# Nanobody design review: a TetR family regulator

The starting design was a nanobody modelled against a mostly helical surface of a TetR family transcriptional regulator from Pseudomonadota. All structures here were predicted, and every verdict on binding was computed from them rather than measured.

Target sequence: MKNRDIKRQAILDTAYRLFTTHGFDKTTISEITRQVGGSKATIYSHFGSKEELFVECMMAAAEDYITSNVALLDSSGSDPGTALREFGAGFLSFASSPDSVATQRLLVAEAARSGIGRLFFTKITNLLGFVAAFLSKLMAAGVLRTDDAQLAAAQLRALLEAEVVESLLLHVRENSPDEKEILRAVGRAVAVFMRAYAPTAR

Starting nanobody: QVKLEESGGGLVQAGGSLRLSCAASGRTDSIYRMGWFRQTPGKERELVAAIFMRVSIAHYADSVKGRFTISRDNAKSTVYLQMNSLKPEDTAVYYCAARGAFSRLNYWGPGTQVTVSS

Backbone model:
């Protein structure tokens, strides 16, 4: 791992802890430099603003998770329905975890501030792009009907989240779903998705 | 932080079996995925197998499918790699890896040598 990458990760880890502990306003670039070492210029060489750093550190795990899981699923060799259910189970287990819910709440709470919402939305859109690339392969193989793959990815995410994620975000529900609930919710979501994107009958 | 300790490596004849274990300690409740990578000298680490900790979904590299099995024991925060029908090509340092919700980087174990003689 290159020296620049090690420093970048140290900044992200420190910023994440400070933002989740003290909130956006009470966390300063000066405090981050004090704990990581180096200067404000060093931090700004990696991240263009406090807002960019906030979004980067809150979304880091999601980015890694989605890109890794799409790549792994791509190489699995499972039939497409099984592949989508496995992807969905992994996605929902991550998205419904206490840490993922907490970071999403922070991002939404600060979304109106100084471009954070736009940065967050851009990250979501880029992550959907990786899922869309996977769905495009299924469309090209005739497993799914050919359509707008980016939209399909957004619709799949919405279906996967439909049963549990909003209630967790809003504190209506406090407990993460267990494995049985995740697998059942994913099964229903993928079944709806597959019917909506079934190949056109001749 | 998360600490990982591998065990179970060693020398084995081709066609033999080994079972690797990886115990996680520290902030294990934040780990959503664990797995095994392997590395031969001069090459990058390659994924061997991975498993999600909250759902029993496993993935395998093509070169090990049908021969290796990953499993988990969440009560012990431990994952296992059962390696059967070992080939000389499986000779490598095997690293346990864990991924948490807060970090883009894996937590890595120190590695354990597996040597398969012909």
């Amino acid at each position: 791992m290159k020296n620049r990458d090690i420093k970048r990760q140290a900044i992200l880890d420190t910023a994440y802890r400070l933002f989740t502990t003290h909130g956006f306003d009470k966390t300063t670039i000066s405090e981050i430099t004090r704990q990581v070492g180096g200067s404000k210029a060093t931090i700004y060489s990696h991240f263009g603003s406090k807002e960019e750093l906030f979004v980067e550190c809150m979304m880091a795990a999601a980015e890694d998770y989605i890109t890794s899981n799409v790549a792994l699923l791509d190489s699995s060799g499972s039939d497409p329905g099984t592949a989508l259910r496995e992807f969905g189970a992994g996605f929902l287990s991550f998205a419904s975890s206490p840490d993922s819910v907490a970071t999403q709440r922070l991002l939404v709470a600060e979304a109106a501030r100084s471009g954070i919402g736009r940065l967050f939305f851009t990250k979501i859109t880029n992550l959907l792009g990786f899922v869309a690339a996977f769905l495009s392969k299924l469309m090209a193989a005739g497993v799914l009907r050919t359509d707008d793959a980016q939209l399909a990815a957004a619709q799949l995410r919405a279906l996967l989240e439909a049963e549990v994620v909003e209630s967790l975000l809003l504190h209506v529900r406090e407990n993460s779903p267990d494995e049985k609930e995740i697998l059942r919710a994913v099964g229903r979501a993928v079944a709806v998705f597959m019917r909506a994107y079934a190949p056109t009958a001749r | 932080q998360v600490k990982l300790e591998e065990s179970g490596g060693g020398l084995v004849q081709a066609g033999g079996s080994l079972r690797l274990s990886c115990a996680a300690s520290g902030r294990t409740d934040s780990i959503y995925r664990m797995g095994w990578f392997r590395q031969t000298p001069g090459k990058e680490r390659e994924l061997v197998a991975a498993i999600f900790m909250r759902v029993s979904i496993a993935h395998y590299a093509d070169s090990v499918k049908g021969r290796f099995t990953i499993s988990r024991d969440n009560a012990k925060s431990t994952v296992y790699l059962q390696m059967n029908s070992l080939k000389p090509e499986d000779t490598a340092v095997y690293y346990c890896a864990a991924r948490g919700a807060f970090s883009r980087l894996n937590y890595w174990g120190p590695g354990t040598q597996v040597t398969v003689s012909s």

In CDR1, Tyr32 lay against the target's Tyr65 and Phe94. In CDR2, Phe52, Val55, Ile57 and His59 covered a patch including target Tyr65, Leu72, Ala89 and Gly90, while the binder's Arg54 and Ser56 supplied hydrogen bonds. Framework Arg72 formed a salt bridge with target Glu179. In CDR3, Phe102 rested on target Tyr16 and Asp99, and the binder's Arg99 and Arg104 paired with target Asp64 and Glu63, respectively. This design served as the current lead when the trials began.

## Trial 1: Ser56Met, Arg99Ser, Phe102Ser, Arg104His

With one mutation in CDR2 and three in CDR3, the nanobody was predicted to bind worse. It could not be placed reliably, so its new contacts were unknown. The mutations removed both CDR3 salt-bridging arginines, the ring against target Tyr16 and the hydroxyl bonded to target Glu179, and any of these losses could have mattered.

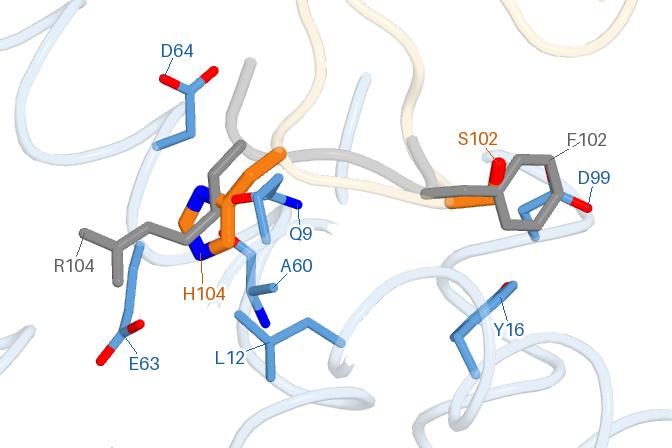
Arg104His and Phe102Ser near target Tyr16, Glu63, Asp64 and Asp99, with old side chains gray, new ones orange and target residues blue. The close-ups each come from a single predicted structure, whose polar contacts are dashed; the description keeps to bonds found in a majority of the models.

## Trial 2: Ser30Gly, Phe52Tyr, Ile57Leu, His59Glu

This combination was predicted to bind far worse, and no dependable pose emerged. Binder Phe52 had contacted target Tyr65 and Gly90, Ile57 target Glu86 and Ala89, and His59 target Leu72, while binder Ser30 was peripheral. Adding a hydroxyl and a negative charge may have suited this largely nonpolar patch poorly.

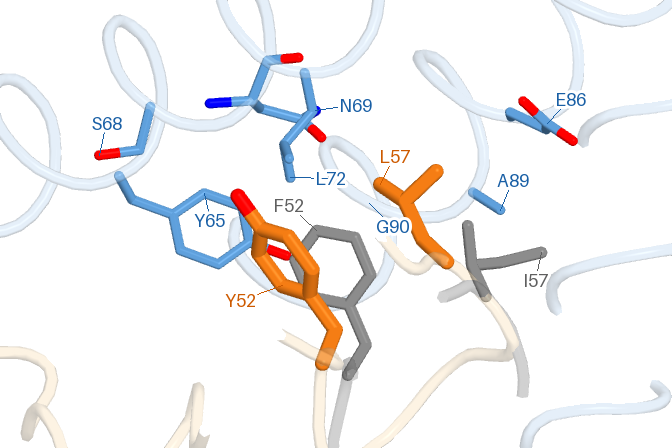
Phe52Tyr and Ile57Leu beside target Tyr65, Glu86, Ala89 and Gly90.

## Trial 3: Tyr32Trp, Arg99Tyr, Gly100Phe, Arg104Lys

Three bulky aromatics and a lysine gave a variant predicted to bind worse, with an uncertain placement. Tyrosine at binder position 99 could not reproduce the salt bridge to target Asp64. Larger side chains at 32 and 100 may also have crowded target Tyr65, Phe94 and Ala61.

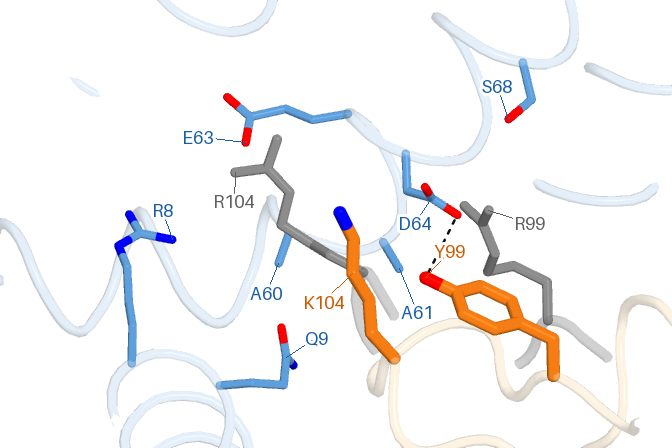
Arg104Lys and Arg99Tyr near target Ala60, Glu63 and Asp64.

## Trial 4: Tyr32Phe, Arg54Ala, Ser56Tyr, Arg99His

Predicted binding was worse with these four mutations, and the complex had no trustworthy geometry. Binder Arg54 had hydrogen-bonded to target Ser96 and the backbone of Ser93 and Pro177, which an alanine side chain cannot do. The binder's contacts from Ser56 and Arg99 to target acids were also at stake, so no single cause could be assigned.

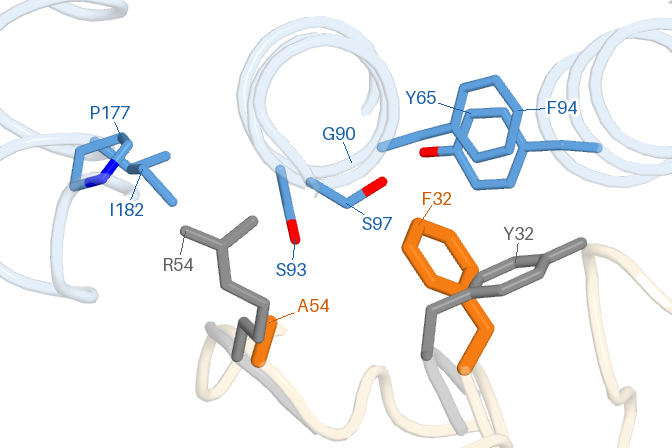
Arg54Ala and Tyr32Phe with target Tyr65, Ser93, Phe94 and Pro177.

## Trial 5: Tyr32His

Tyr32His alone was predicted to bind worse, leaving the starting design as the current lead. The tyrosine had leaned on target Tyr65 and Phe94, whereas the histidine variant found no convincing pose. A smaller, more polar ring was probably a poorer partner for those aromatic side chains.

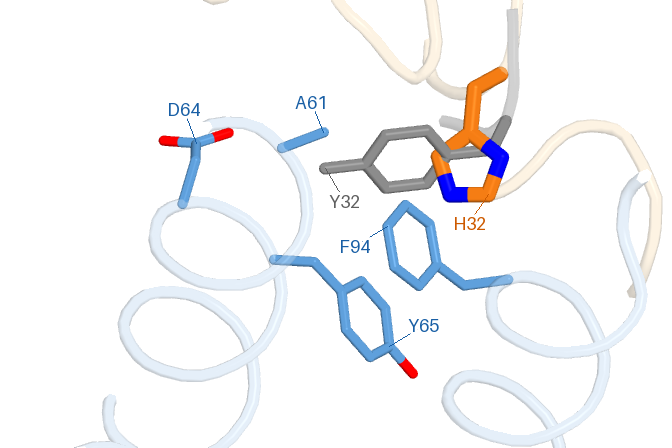
Tyr32His beside target Tyr65 and Phe94.

## Trial 6: Phe52Ile, Ile57Val, Phe102Met, Leu105Thr

This variant was predicted to bind better and became the current lead, carrying all four mutations forward. Where Phe102 had met target Tyr16 and Asp99, Met102 also reached target Ala61, Phe94, Ser100 and Thr103. A flexible, unbranched side chain may have fitted between these helical residues more closely than a rigid ring, although this mutation was never tested alone.

The other new side chains touched less: Ile52 kept target Gly90, Val57 kept target Glu86, and Thr105 only grazed target Asp13. Elsewhere, binder Tyr32 gained a hydrogen bond to the target's Gly90 backbone and Ala101 met target Phe94, while binder Ser56 lost its bonds to target Glu179.

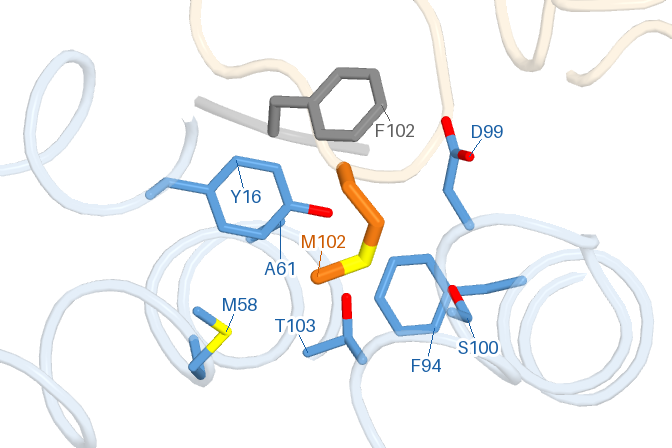
Phe102Met among target Tyr16, Ala61, Phe94, Asp99, Ser100 and Thr103.

## Trial 7: Tyr32Pro, Ile52Met, Ala58Leu, Arg104Lys

Against the new lead, this set was predicted to bind far worse and could not be positioned with confidence. Proline removed the binder ring that lay on target Tyr65, Ser93 and Phe94, and may have distorted CDR1. The packing of Ile52 on target Gly90, and of Arg104 on target Gln9 and Ala60, could also have suffered.

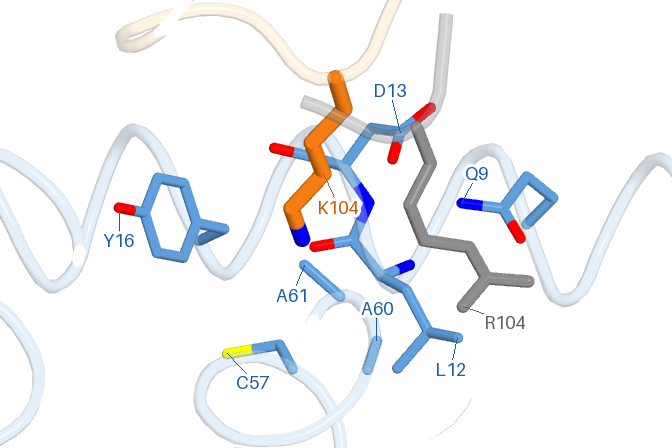
Arg104Lys near target Gln9 and Ala60, with the variant laid onto the earlier design's pose.

## Trial 8: Tyr32Met, Arg54Glu, Ser56Asp, Arg104Val

Far worse binding was predicted for these mutations, again without a reliable structure. Binder Arg54 had bonded to target Ser96, and Ser56 had sat near target Glu179. Acids at both positions might have been repelled by target Asp178 and Glu179, but the binder also lost its ring at 32 and its long side chain at 104.

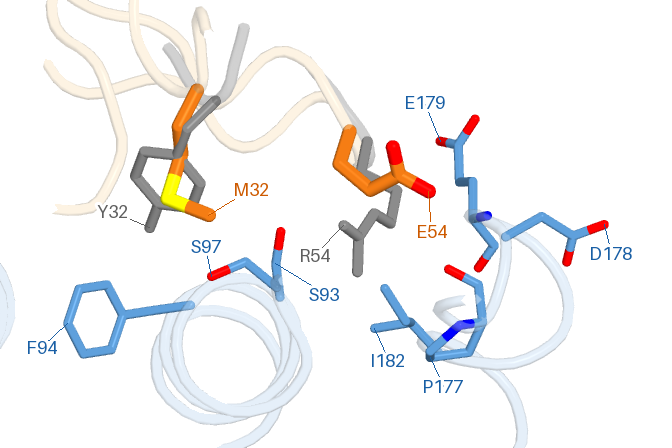
Arg54Glu and Tyr32Met near target Phe94, Asp178 and Glu179.

## Trial 9: Arg54Asn, Ala58Leu, Ala101Phe, Met102Trp

The nanobody carrying these changes was predicted to bind far worse, and its pose was unresolved. Binder Ala101 had touched target Phe94, with Met102 nestled beside it, so two large rings may have exceeded the available room. Shortening binder Arg54 also put its contacts with target Ser96 and Ile182 at risk.

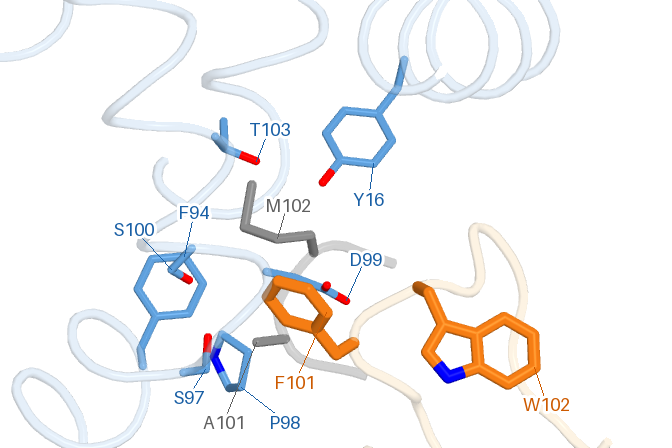
Met102Trp and Ala101Phe near target Tyr16, Phe94 and Asp99, with the variant superimposed on the earlier design's pose.

## Trial 10: Tyr32Phe

On its own, Tyr32Phe was predicted to bind better, and it joined the current lead. The ring kept its contacts with target Tyr65, Ser93 and Phe94 but gave up the hydrogen bond to target Gly90. Binder Ile52 gained contact with target Tyr65, while Arg104 stopped packing against target Gln9.

The hydroxyl may have cost more to bury than its bond repaid. The same mutation had appeared in trial 4, where its companions or the different background apparently masked any benefit.

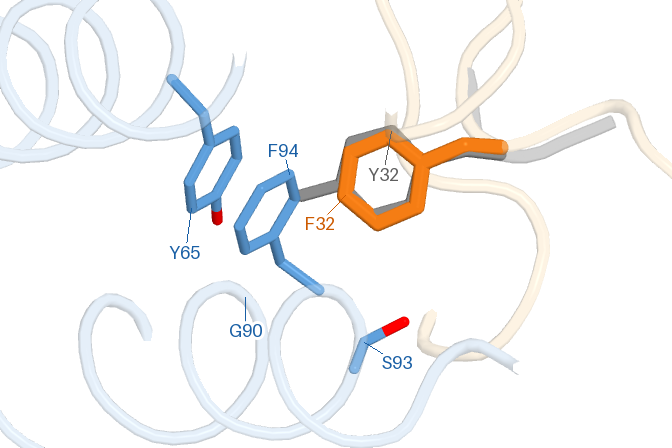
Tyr32Phe with target Tyr65, Gly90, Ser93 and Phe94.

## Trial 11: Ile52Phe, Val57Ile, Ser103Thr, Thr105Pro

Two CDR2 reversions combined with two CDR3 mutations were predicted to bind far worse. The contacts did little to explain this. Phe52 met the same target residues as isoleucine, Tyr65 and Gly90, and Ile57 sat more firmly on target Glu86 and Ala89, though binder Arg54 lost target Ile182. Binder Thr103 and Pro105 hardly engaged the target, but proline might have altered the loop's shape.

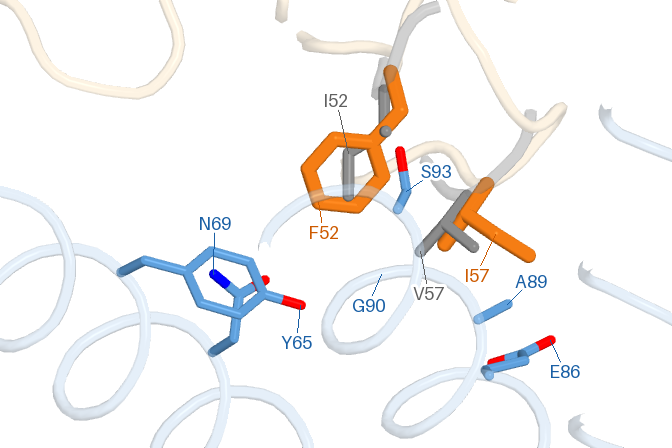
Ile52Phe and Val57Ile beside target Tyr65, Glu86, Ala89 and Gly90.

## Trial 12: Arg33Glu, Arg54Lys, Ala58Thr, Arg99Lys

Together these mutations were predicted to bind better, and all four entered the current lead. Binder Lys54 kept arginine's contact with target Ile182 and its hydrogen bond to the Pro177 backbone. It released target Ser93 and Ser96 and settled against target Asp178, whose negative charge could favor lysine.

Binder Glu33, Thr58 and Lys99 made no lasting contact with the target. Position 54 was therefore the most visible explanation, but indirect effects on charge or loop shape remained possible.

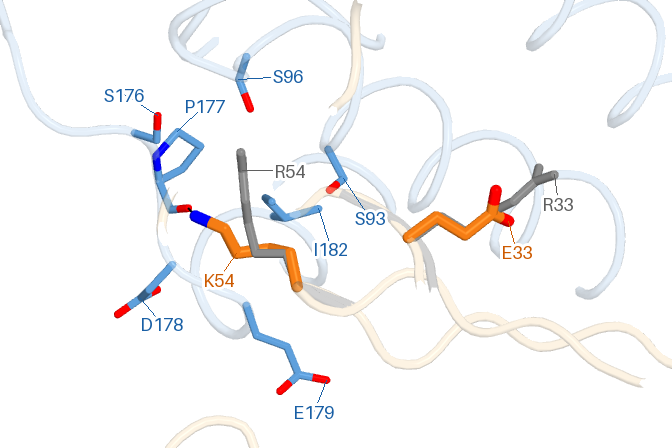
Arg54Lys and Arg33Glu, shown with target Ser93, Pro177, Asp178 and Ile182.

## Trial 13: Phe32Trp, Lys54Arg, Val57Ile, Arg104Ser

The prediction for this variant was far worse binding. In the current lead, Arg104 formed a salt bridge with target Asp64, hydrogen-bonded to target Gln9 and lay across target Ala60 and Ala61. Serine offered only a hydrogen bond to target Asp13, a plausible source of the decline.

Binder Trp32 kept the same partners, Arg54 resumed its earlier contacts and Ile57 met target Ala89. However, binder Val55 lost target Ala89 and His59 lost target Leu72, suggesting that CDR2 was disturbed too.

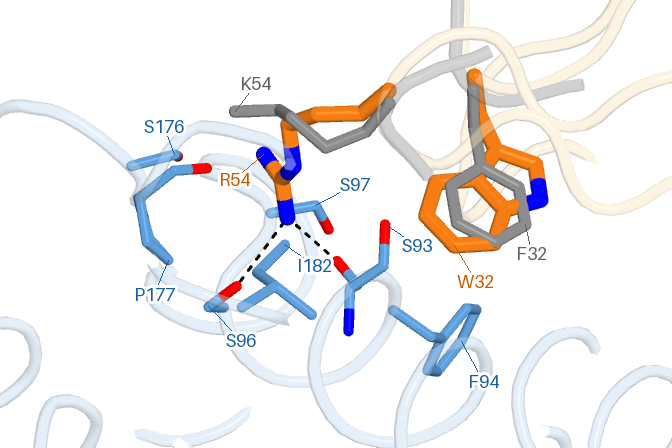
Lys54Arg and Phe32Trp near target Ser93, Phe94, Ser96 and Pro177.

## Trial 14: Phe32Thr, Ile52Tyr, Val55Tyr, Ser56Ala

These four mutations were predicted to bind far worse and yielded no credible pose. Threonine removed the binder's ring against target Tyr65 and Phe94. The tyrosines may have been too large for the spaces held by Ile52, against target Tyr65, and Val55, against target Ala89, Ser93 and Ile182.

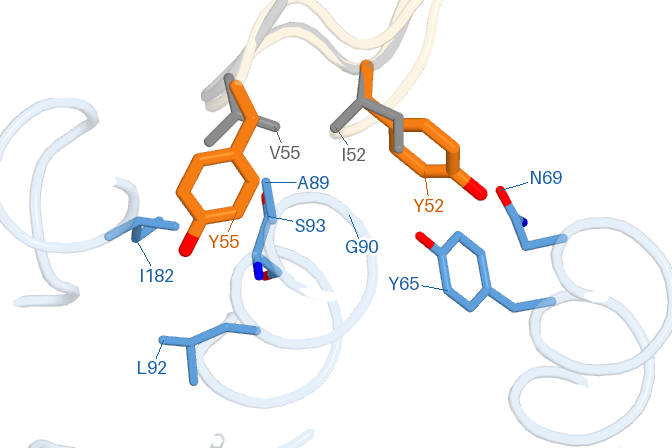
Val55Tyr and Ile52Tyr near target Tyr65, Ala89 and Ile182, with the variant overlaid on the earlier design's pose.

## Trial 15: Asn106Tyr

Asn106Tyr was predicted to bind about as well as the current lead and was not kept. Neither side chain at this CDR3 position consistently reached the target, which probably explained the lack of effect.

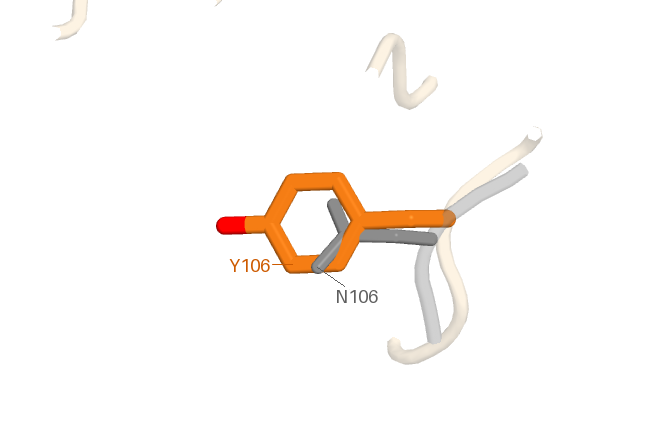
Asn106Tyr, with no target residue close enough to be drawn.

## Trial 16: Phe32Tyr, His59Arg, Ser103Tyr, Thr105Ser

With these mutations, the nanobody was predicted to bind worse. Binder Tyr32 retained target Tyr65 but lost Ser93 and Phe94, while binder Ile52 and Met102 lost target Tyr65 and Ala61, respectively. Arg59 still met target Leu72, and binder Tyr103 stayed clear of the interface. A new hydrogen bond from Ser105 to target Asp13 apparently did not make up for the looser packing.

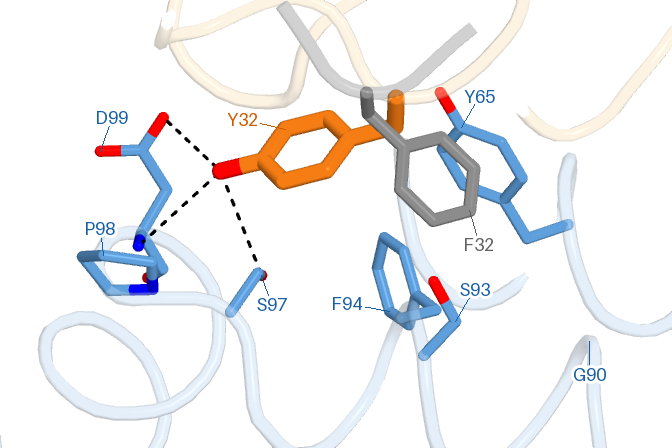
Phe32Tyr beside target Tyr65, Ser93 and Phe94.

## Trial 17: Ser56Arg

Ser56Arg left predicted binding about the same and was not carried forward. Serine had only brushed target Glu179, whereas arginine formed a salt bridge with it. The cost of desolvating and ordering a long charged side chain may have offset the attraction, and binder Arg72 already paired with that glutamate.

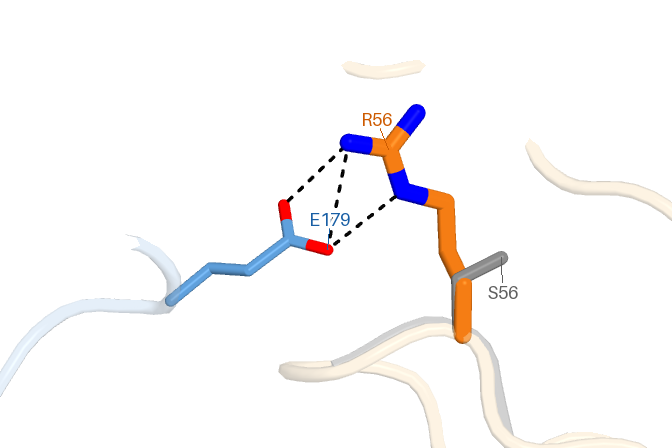
Ser56Arg next to target Glu179.

## The resulting design

The best design was the lead from trial 12, which was predicted to bind far better than the start and had a confidently modelled interface. It combined Tyr32Phe, Arg33Glu, Phe52Ile, Arg54Lys, Ile57Val, Ala58Thr, Arg99Lys, Phe102Met and Leu105Thr.

Final nanobody: QVKLEESGGGLVQAGGSLRLSCAASGRTDSIFEMGWFRQTPGKERELVAAIIMKVSVTHYADSVKGRFTISRDNAKSTVYLQMNSLKPEDTAVYYCAAKGAMSRTNYWGPGTQVTVSS

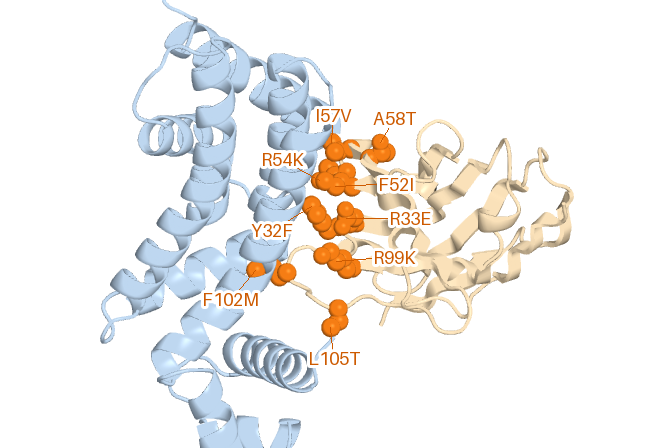
The final complex, with the target pale blue, the binder pale orange and side chains that differ from the start as orange spheres.

## What this target wanted from a binder

The predictions favored a closely fitted nonpolar core around target Tyr65 and Phe94. The clearest evidence was at binder position 32, where single mutations placed phenylalanine above tyrosine and tyrosine above histidine. Grouped mutations supported a flexible Met102, a small Ala101 and compact aliphatic Ile52 and Val55 in the binder.

Around that core, the favored model used Lys54 against target Pro177 and Asp178, Arg104 against target Asp64, Arg72 against target Glu179 and His59 against target Leu72. An extra salt bridge from binder position 56 or a ring at 106 brought no predicted gain.

The predictions disfavored combinations that removed the binder's ring at 32, put bulky aromatics at 52, 55, 101 or 102, shortened Arg104, or placed acids at 54 and 56. Because those changes were tested in groups, each remained a caution rather than a rule for an individual position.